The target is a GatB/YqeY domain-containing protein from unclassified Chloroflexota.

Target sequence: MRSHPRAASARRPSGASARREPIQVATLKERLEADLRTAMKAQDATRRDTLRLILAGVHNVEVEKQSSSLADADVVGVLQKQAKMRREAMETMSSRPEIVAREKSELVVIESYLPTQLSRDAIADRARAAIAAVGAKSPADQGKVMQRLMPEMRGQADGKVVASVVGELLAKGGA

Starting minibinder sequence: MRRPRKKRPRKPYTPEQEEIEDAFIDALNEAHVKGQYLLRKNGGTEDDSDALFNIADDIEDAFLDKLDKM

This is the structural model for those sequences.
Amino acid sequence: MRSHPRAASARRPSGASARREPIQVATLKERLEADLRTAMKAQDATRRDTLRLILAGVHNVEVEKQSSSLADADVVGVLQKQAKMRREAMETMSSRPEIVAREKSELVVIESYLPTQLSRDAIADRARAAIAAVGAKSPADQGKVMQRLMPEMRGQADGKVVASVVGELLAKGGA
Amino acid sequence: MRRPRKKRPRKPYTPEQEEIEDAFIDALNEAHVKGQYLLRKNGGTEDDSDALFNIADDIEDAFLDKLDKM
Repeated sequence: MRSHPRAASARRPSGASARREPIQVATLKERLEADLRTAMKAQDATRRDTLRLILAGVHNVEVEKQSSSLADADVVGVLQKQAKMRREAMETMSSRPEIVAREKSELVVIESYLPTQLSRDAIADRARAAIAAVGAKSPADQGKVMQRLMPEMRGQADGKVVASVVGELLAKGGA
Repeated sequence: MRRPRKKRPRKPYTPEQEEIEDAFIDALNEAHVKGQYLLRKNGGTEDDSDALFNIADDIEDAFLDKLDKM
């Protein structure tokens, strides 16, 4: 298939049931690169441009680490940083709807490559546990709940989503 | 400031045109990615980054205009 796999090298395994060269599992960076080619051919300018910026961020980390190949976890870190930047830009430029729309469309692309985040229901389950643990009874206690909850949410949920869920639970619990 | 980009009319390419397009895409992307990195490392602004995107769009359009006419 590819022009020069060394056809003999993967035949080393001597098991009779699996004498074929194993297909290399694509890294996250390789998937981003392939998707960039696809986006250019499809004329998907938003996806293309977003992928170019993601890959520029990946290149920056490669230079910093003096590595020609990053682990997927490092690429996820680049994606998470760039997603955070878009969310902050949307807030900062909230009076400019054309800029917010561009940032949002880029954010959708970035988030499609991130690991599955906790669902709103999963966040609610952990928020209920935190509310019980600190004895929170009203919205005035939200800061106390967030202080307990956020260390375990890092990397798994957006802090604004967590705050929204906690606020809803505390308002509901007041009933 | 990044200019909005209009979609080109689609043309089915021959296998030869696709090979040329793929080679061009790979080269342009490599140059652009490295350019964005070096630009920002050397004090480039968001306006400079947008200008590089606009230039890359112009290069791509000019190349594809020629490729479409093969």

All structures and binding effects here come from computation, not measurement.

Do Lys34Asn and Tyr37Asn weaken the binder? Both sit on its first helix, where Lys34 rests against target His59 and Tyr37 covers target His59, Asn60 and Val63. Yes, predicted binding is weaker, and the starting design remains the reference. The mutant has no reliable pose, perhaps because two short asparagines cannot cover the same surface.

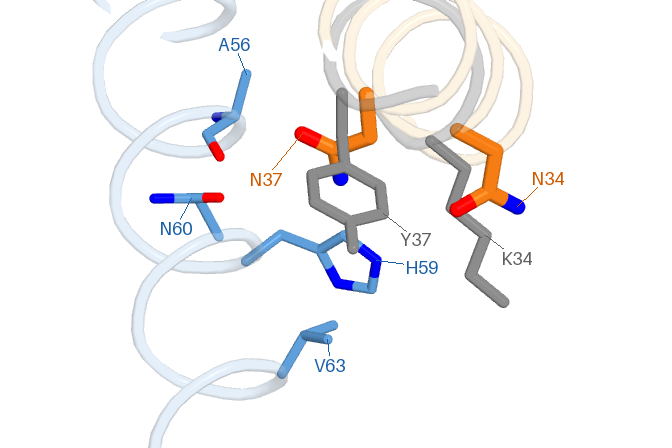
Tyr37Asn and Lys34Asn overlaid on the earlier pose near target His59, Asn60 and Val63, with old side chains gray, new ones orange and target residues blue. In every panel, a dashed line is a polar contact in that particular model; a bond that most other predictions lack is treated as absent in the text.

Do Glu21Gln and Phe53Leu leave binding unchanged? Glu21, on the first helix, grazes target Lys41, while Phe53, on the second, lies against target Asp49, Arg52 and Leu53. No, predicted binding goes up, and this mutant becomes the reference. Gln21 settles against target Lys41, which also gains a salt bridge from binder Glu18. The new leucine keeps contact with target Arg52 and Leu53. It may fit more easily than the ring, though either mutation could be responsible.

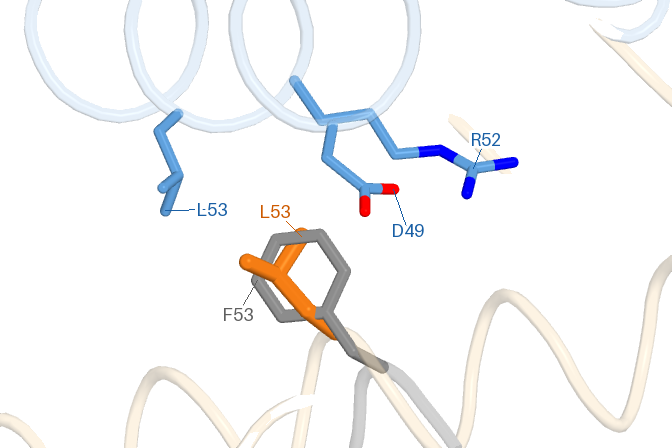
Phe53Leu beside target Asp49, Arg52 and Leu53.

Does the binder do better with Arg8Leu and Asp26Gln? Arg8, in the leading loop, touches target Gln43 and makes a backbone hydrogen bond with it; Asp26, on the first helix, forms a salt bridge with target Arg37. No, it is predicted to bind far worse. No dependable pose emerges. Neutral glutamine cannot keep the salt bridge, a plausible part of the loss.

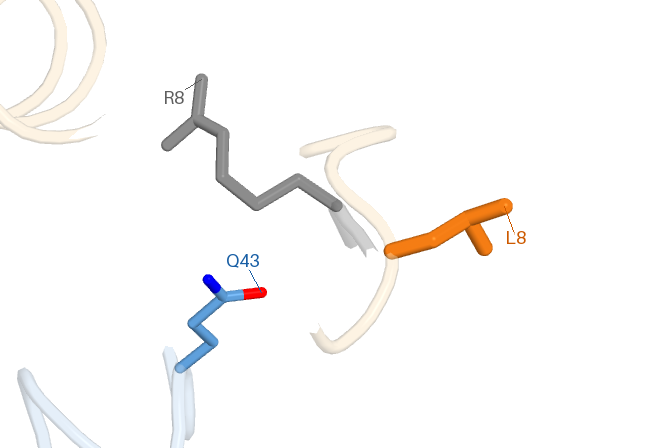
Arg8Leu beside target Gln43.

What happens if we go with Glu18Pro and Asn29Asp? In the first helix, Glu18 pairs with target Lys41 and Asn29 touches target Leu36. Modelled binding gets much weaker, with no convincing placement. Proline removes a charge pair and can disrupt a helix, while aspartate brings charge beside a hydrophobic residue. Either could be costly.

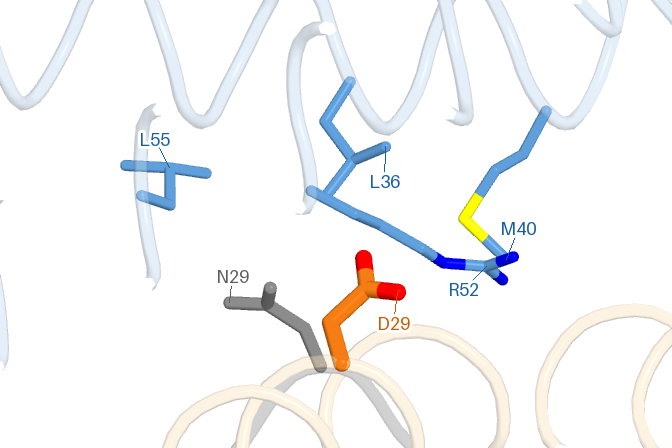
Asn29Asp overlaid on the earlier pose near target Leu36, Met40, Arg52 and Leu55.

Might Asp57Tyr and Glu60Val make a weaker binder? Both second-helix acids form salt bridges with target Arg48 and Arg52; Asp57 also lies near the like-charged target Asp49, and Glu60 touches target Met40. Yes, far weaker in the prediction. The pose becomes uncertain, probably because both arginines lose these acidic partners at once.

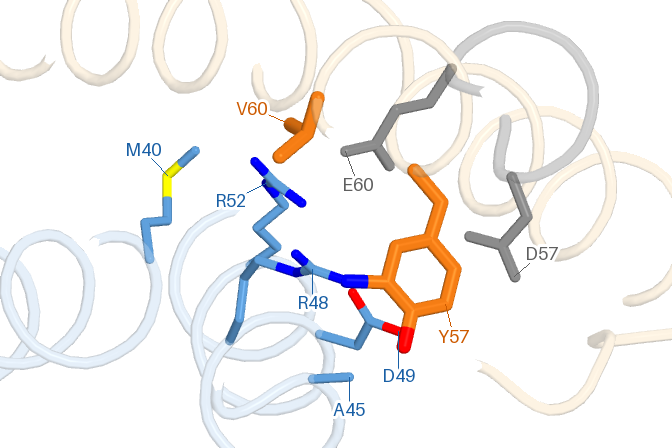
Asp57Tyr and Glu60Val near target Met40, Arg48, Asp49 and Arg52.

Is binding the same with Leu28Phe and Tyr37Lys? Leu28, on the first helix, only brushes target Met40 and Arg52, while Tyr37 lies across target His59, Asn60 and Val63. No, computed binding drops sharply, leaving no trustworthy pose. Both mutants lacking Tyr37 have now lost ground, which suggests that its broad ring matters, although neither tests it alone.

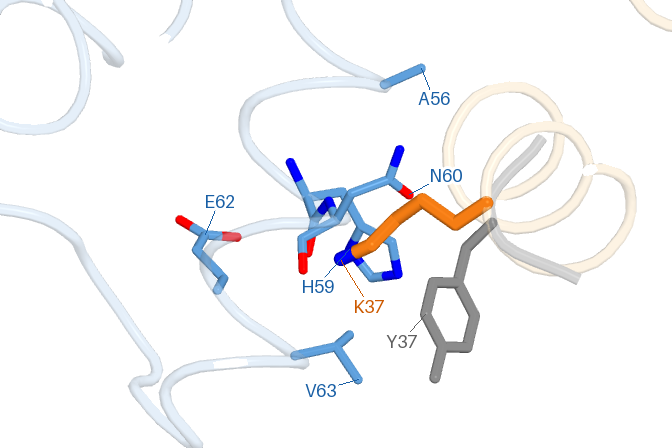
Tyr37Lys overlaid on the earlier pose near target His59, Asn60, Glu62 and Val63.

Do Arg2Gln and Asn29Val help? Arg2, in the loop, forms salt bridges with target Asp49 and Glu106 and touches the like-charged target Arg102; Asn29 contacts target Leu36. No, predicted binding is much worse, and the binder cannot be placed with confidence. Losing the salt bridges may hurt. So may losing asparagine's amide, which hydrogen-bonded to target Arg52 in the starting design.

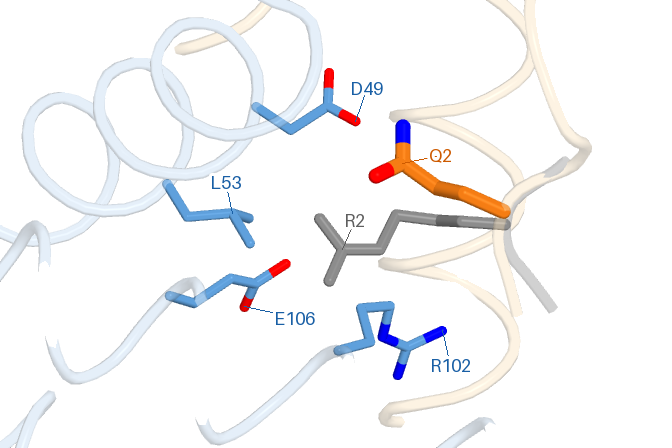
Arg2Gln overlaid on the earlier pose near target Asp49, Arg102 and Glu106.

What comes of Asp26Thr and Leu53Met? Asp26 pairs with target Arg37, and the binder's Leu53 sits against target Arg52 and Leu53. Binding is expected to weaken. Thr26 hardly reaches target Arg37, and Met53 trades contact with target Arg52 for Asp49. The missing salt bridge is a likely cause, consistent with the earlier Asp26Gln mutant.

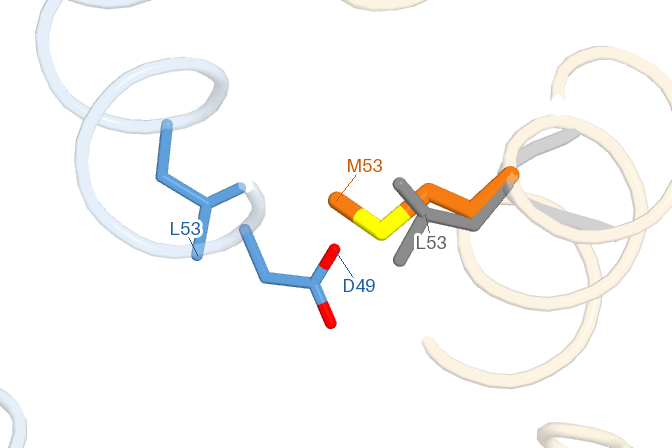
Leu53Met near target Asp49 and Leu53, with the old binder overlaid on the new pose.

Would Leu53Phe and Glu60Arg weaken binding? Binder Leu53 touches target Arg52 and Leu53, while Glu60 touches target Met40 and pairs with target Arg48 and Arg52. Yes, the predicted loss is large, and no reliable pose remains. Phe53 was compatible with a pose in the starting design, so suspicion falls mainly on Arg60, a positive charge facing two others.

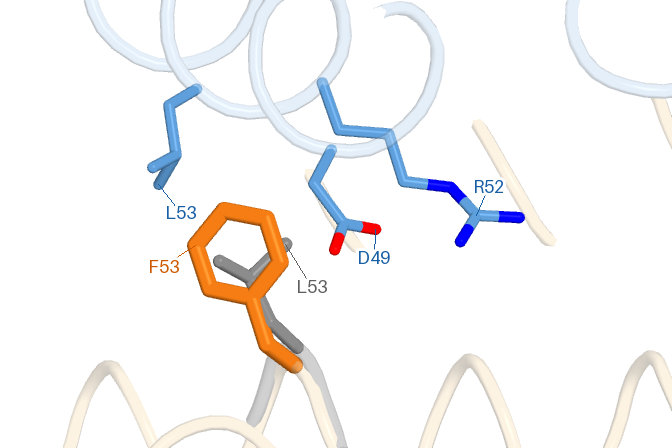
Leu53Phe overlaid on the earlier pose near target Asp49, Arg52 and Leu53.

Do Arg10His and Asp57Tyr leave things as they are? Arg10, in the loop, grazes target Gln43, and Asp57 pairs with target Arg48 and Arg52. No, modelled binding goes down. His10 only skims target Lys41 and Ala42. Tyr57 leans on target Arg48 but cannot form salt bridges, which may explain the decline. A pose survives this time, hinting that Glu60Val contributed to the earlier, larger loss.

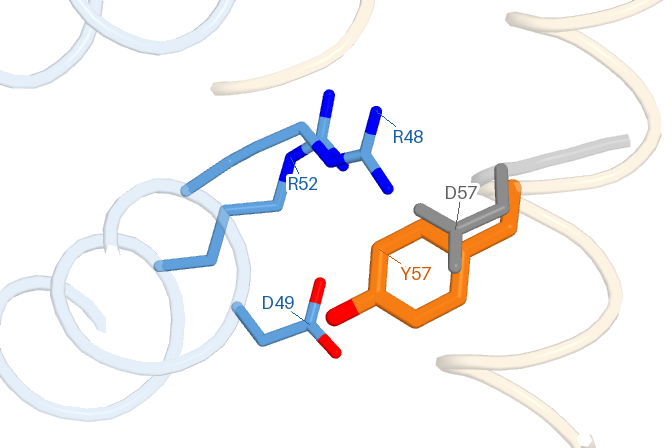
Asp57Tyr beside target Arg48, Asp49 and Arg52.

Is binding better with Arg5Ile and Leu53Gln? Arg5, in the loop, brushes target Arg48, and binder Leu53 rests on target Arg52 and Leu53. No, it is predicted to be worse. Ile5 gains contact with target Ala45 and Arg48, but Gln53 makes only glancing contact with target Asp49 and Arg52. A polar side chain seems a poor partner for the target's leucine.

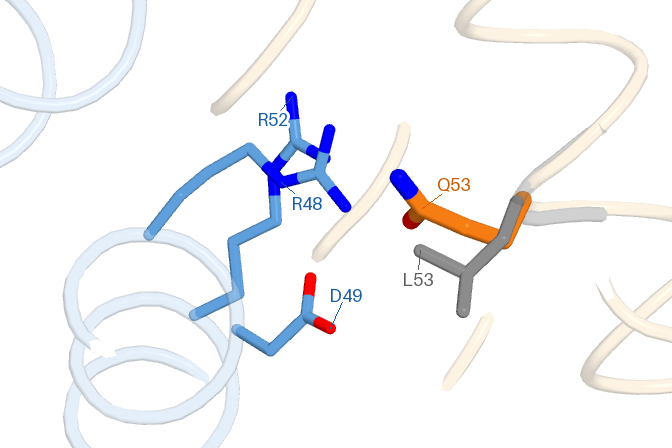
Leu53Gln near target Arg48, Asp49 and Arg52, with the old binder overlaid on the new pose.

What happens with His32Phe and Asp57Glu? His32, on the first helix, lies against target Arg52, while Asp57 pairs with target Arg48 and Arg52 close to target Asp49. Predicted binding improves, making this the reference. Phe32 reaches both Arg52 and Leu53 on the target. Glu57 lies along target Arg48 and keeps that salt bridge, giving up the other but escaping the nearby negative charge. Added hydrophobic contact and reduced repulsion may both help.

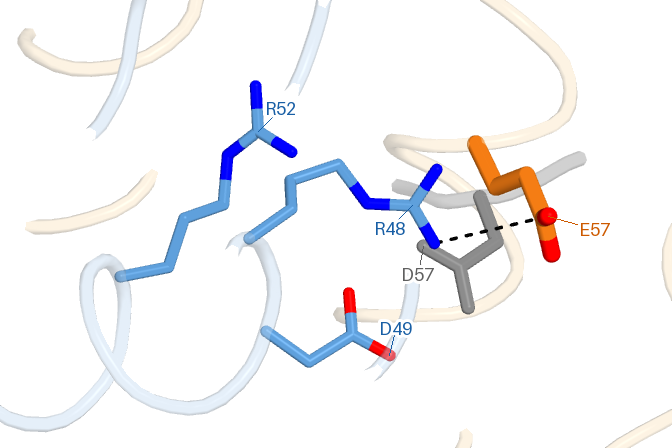
Asp57Glu beside target Arg48, Asp49 and Arg52.

Do Ile25Met and Arg40Gln make the binder weaker? On the first helix, Ile25 contacts target Arg37, Met40 and Lys41, while Arg40 has no lasting partner. Not weaker; the prediction is stronger, in fact, and this mutant becomes the reference. Met25 keeps the same neighbors, Gln40 hydrogen-bonds to target Asn60, and binder Asn29 regains its hydrogen bond to target Arg52. These bonds may outweigh the loss of binder Glu18's salt bridge, though the mutations' shares cannot be separated.

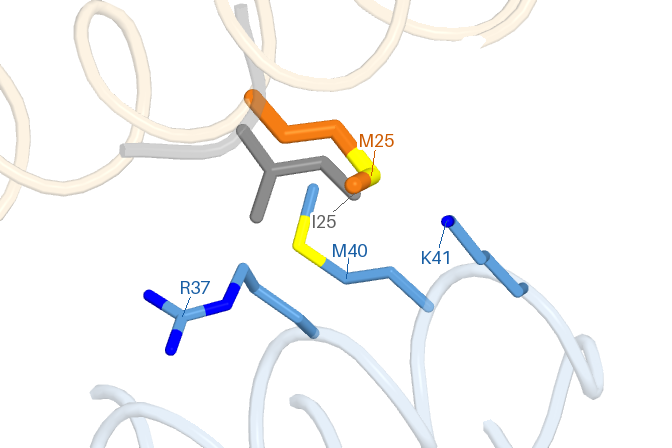
Ile25Met beside target Arg37, Met40 and Lys41.

Is binding unaffected by Glu19His and Gln36Ile? Both are on the first helix, where Glu19 makes no consistent contact and Gln36 touches target Ala56. No, computed binding falls. His19 also finds no partner. Ile36 reaches target Leu53 as well as Ala56, but binder Phe32 loses its contacts and Gln40 its hydrogen bond. The branched side chain may be displacing useful neighbors.

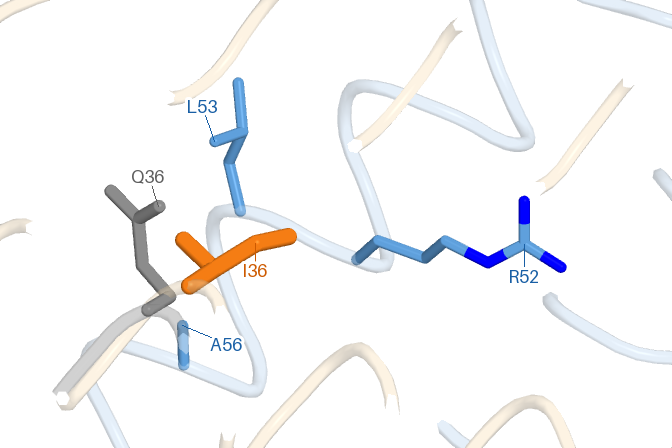
Gln36Ile beside target Arg52, Leu53 and Ala56.

Do Lys6Arg and Glu60Gln improve binding? Lys6, in the loop, has no regular partner, and Glu60 now only grazes target Met40, Arg48 and Arg52. No, predicted binding is worse. Arg6 stays unengaged, while Gln60 touches target Met40 and hydrogen-bonds to its backbone. However, binder Lys7, Arg10 and Met25 each lose a contact. The negative charge may also have been useful near the target's arginines, even without close pairing.

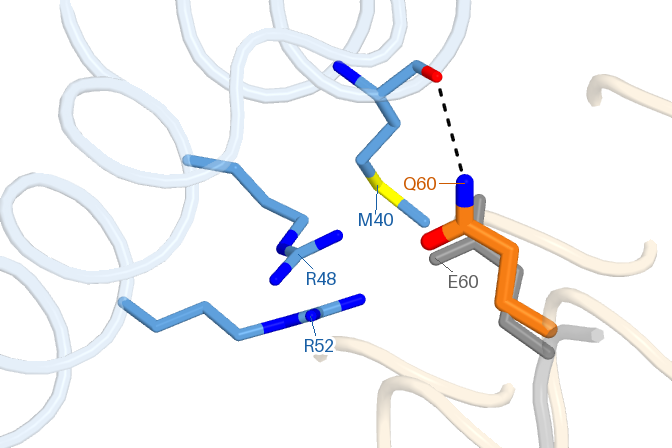
Glu60Gln beside target Met40, Arg48 and Arg52.

What do Arg3Trp and Lys34Met do? Arg3, in the loop, makes no steady contact, and Lys34 now just brushes target His59. Very little: predicted binding is roughly unchanged, so the reference stays. Trp3 finds no partner and Met34 is as peripheral as the lysine, probably explaining the indifference, although binder Tyr37 loses touch with target Asn60.

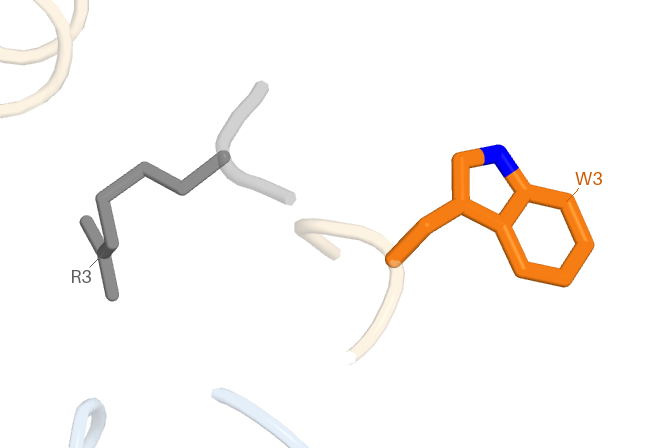
Arg3Trp with the old binder overlaid on the new pose, and no target residue close enough to draw.

The best design carries Glu21Gln, Ile25Met, His32Phe, Arg40Gln, Phe53Leu and Asp57Glu. It has a confidently modelled interface and is predicted to bind far better than the start.

Final sequence: MRRPRKKRPRKPYTPEQEEIQDAFMDALNEAFVKGQYLLQKNGGTEDDSDALLNIAEDIEDAFLDKLDKM

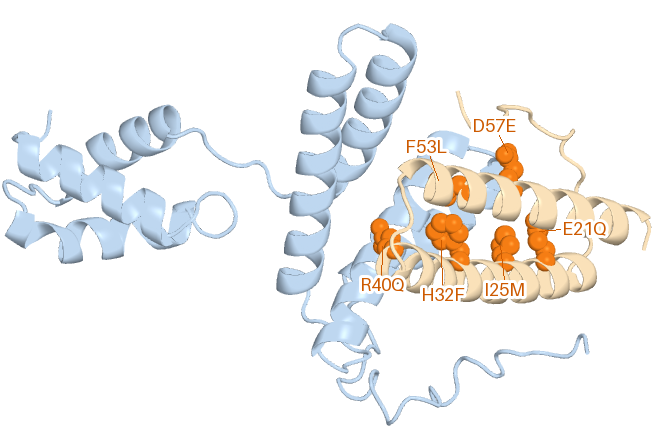
The final complex, with the target pale blue, the binder pale orange and side chains that differ from the start as orange spheres.

The predictions favor acids facing this target's positive side chains: binder Asp22 at target Lys41, Asp26 at target Arg37 and Glu57 at target Arg48, with Glu60 nearby. They favor hydrophobic contact too, with binder Phe32 and Leu53 against target Arg52 and Leu53, Met25 against target Met40, Val33 against target Leu55 and Ala56, and Tyr37's ring over target His59 and Val63. Neutral amides at binder positions 29 and 40 supply hydrogen bonds to target Arg52 and Asn60, while the binder's loop holds on around target Lys41 and Gln43.

Because mutations came in pairs, the cautions are inferences. The predictions argue against removing the acids at binder positions 26, 57 and 60, placing positive charge opposite the target's arginines, replacing Asn29 or Tyr37, making position 53 polar, or adding a branched residue at position 36 that may unsettle its neighbors.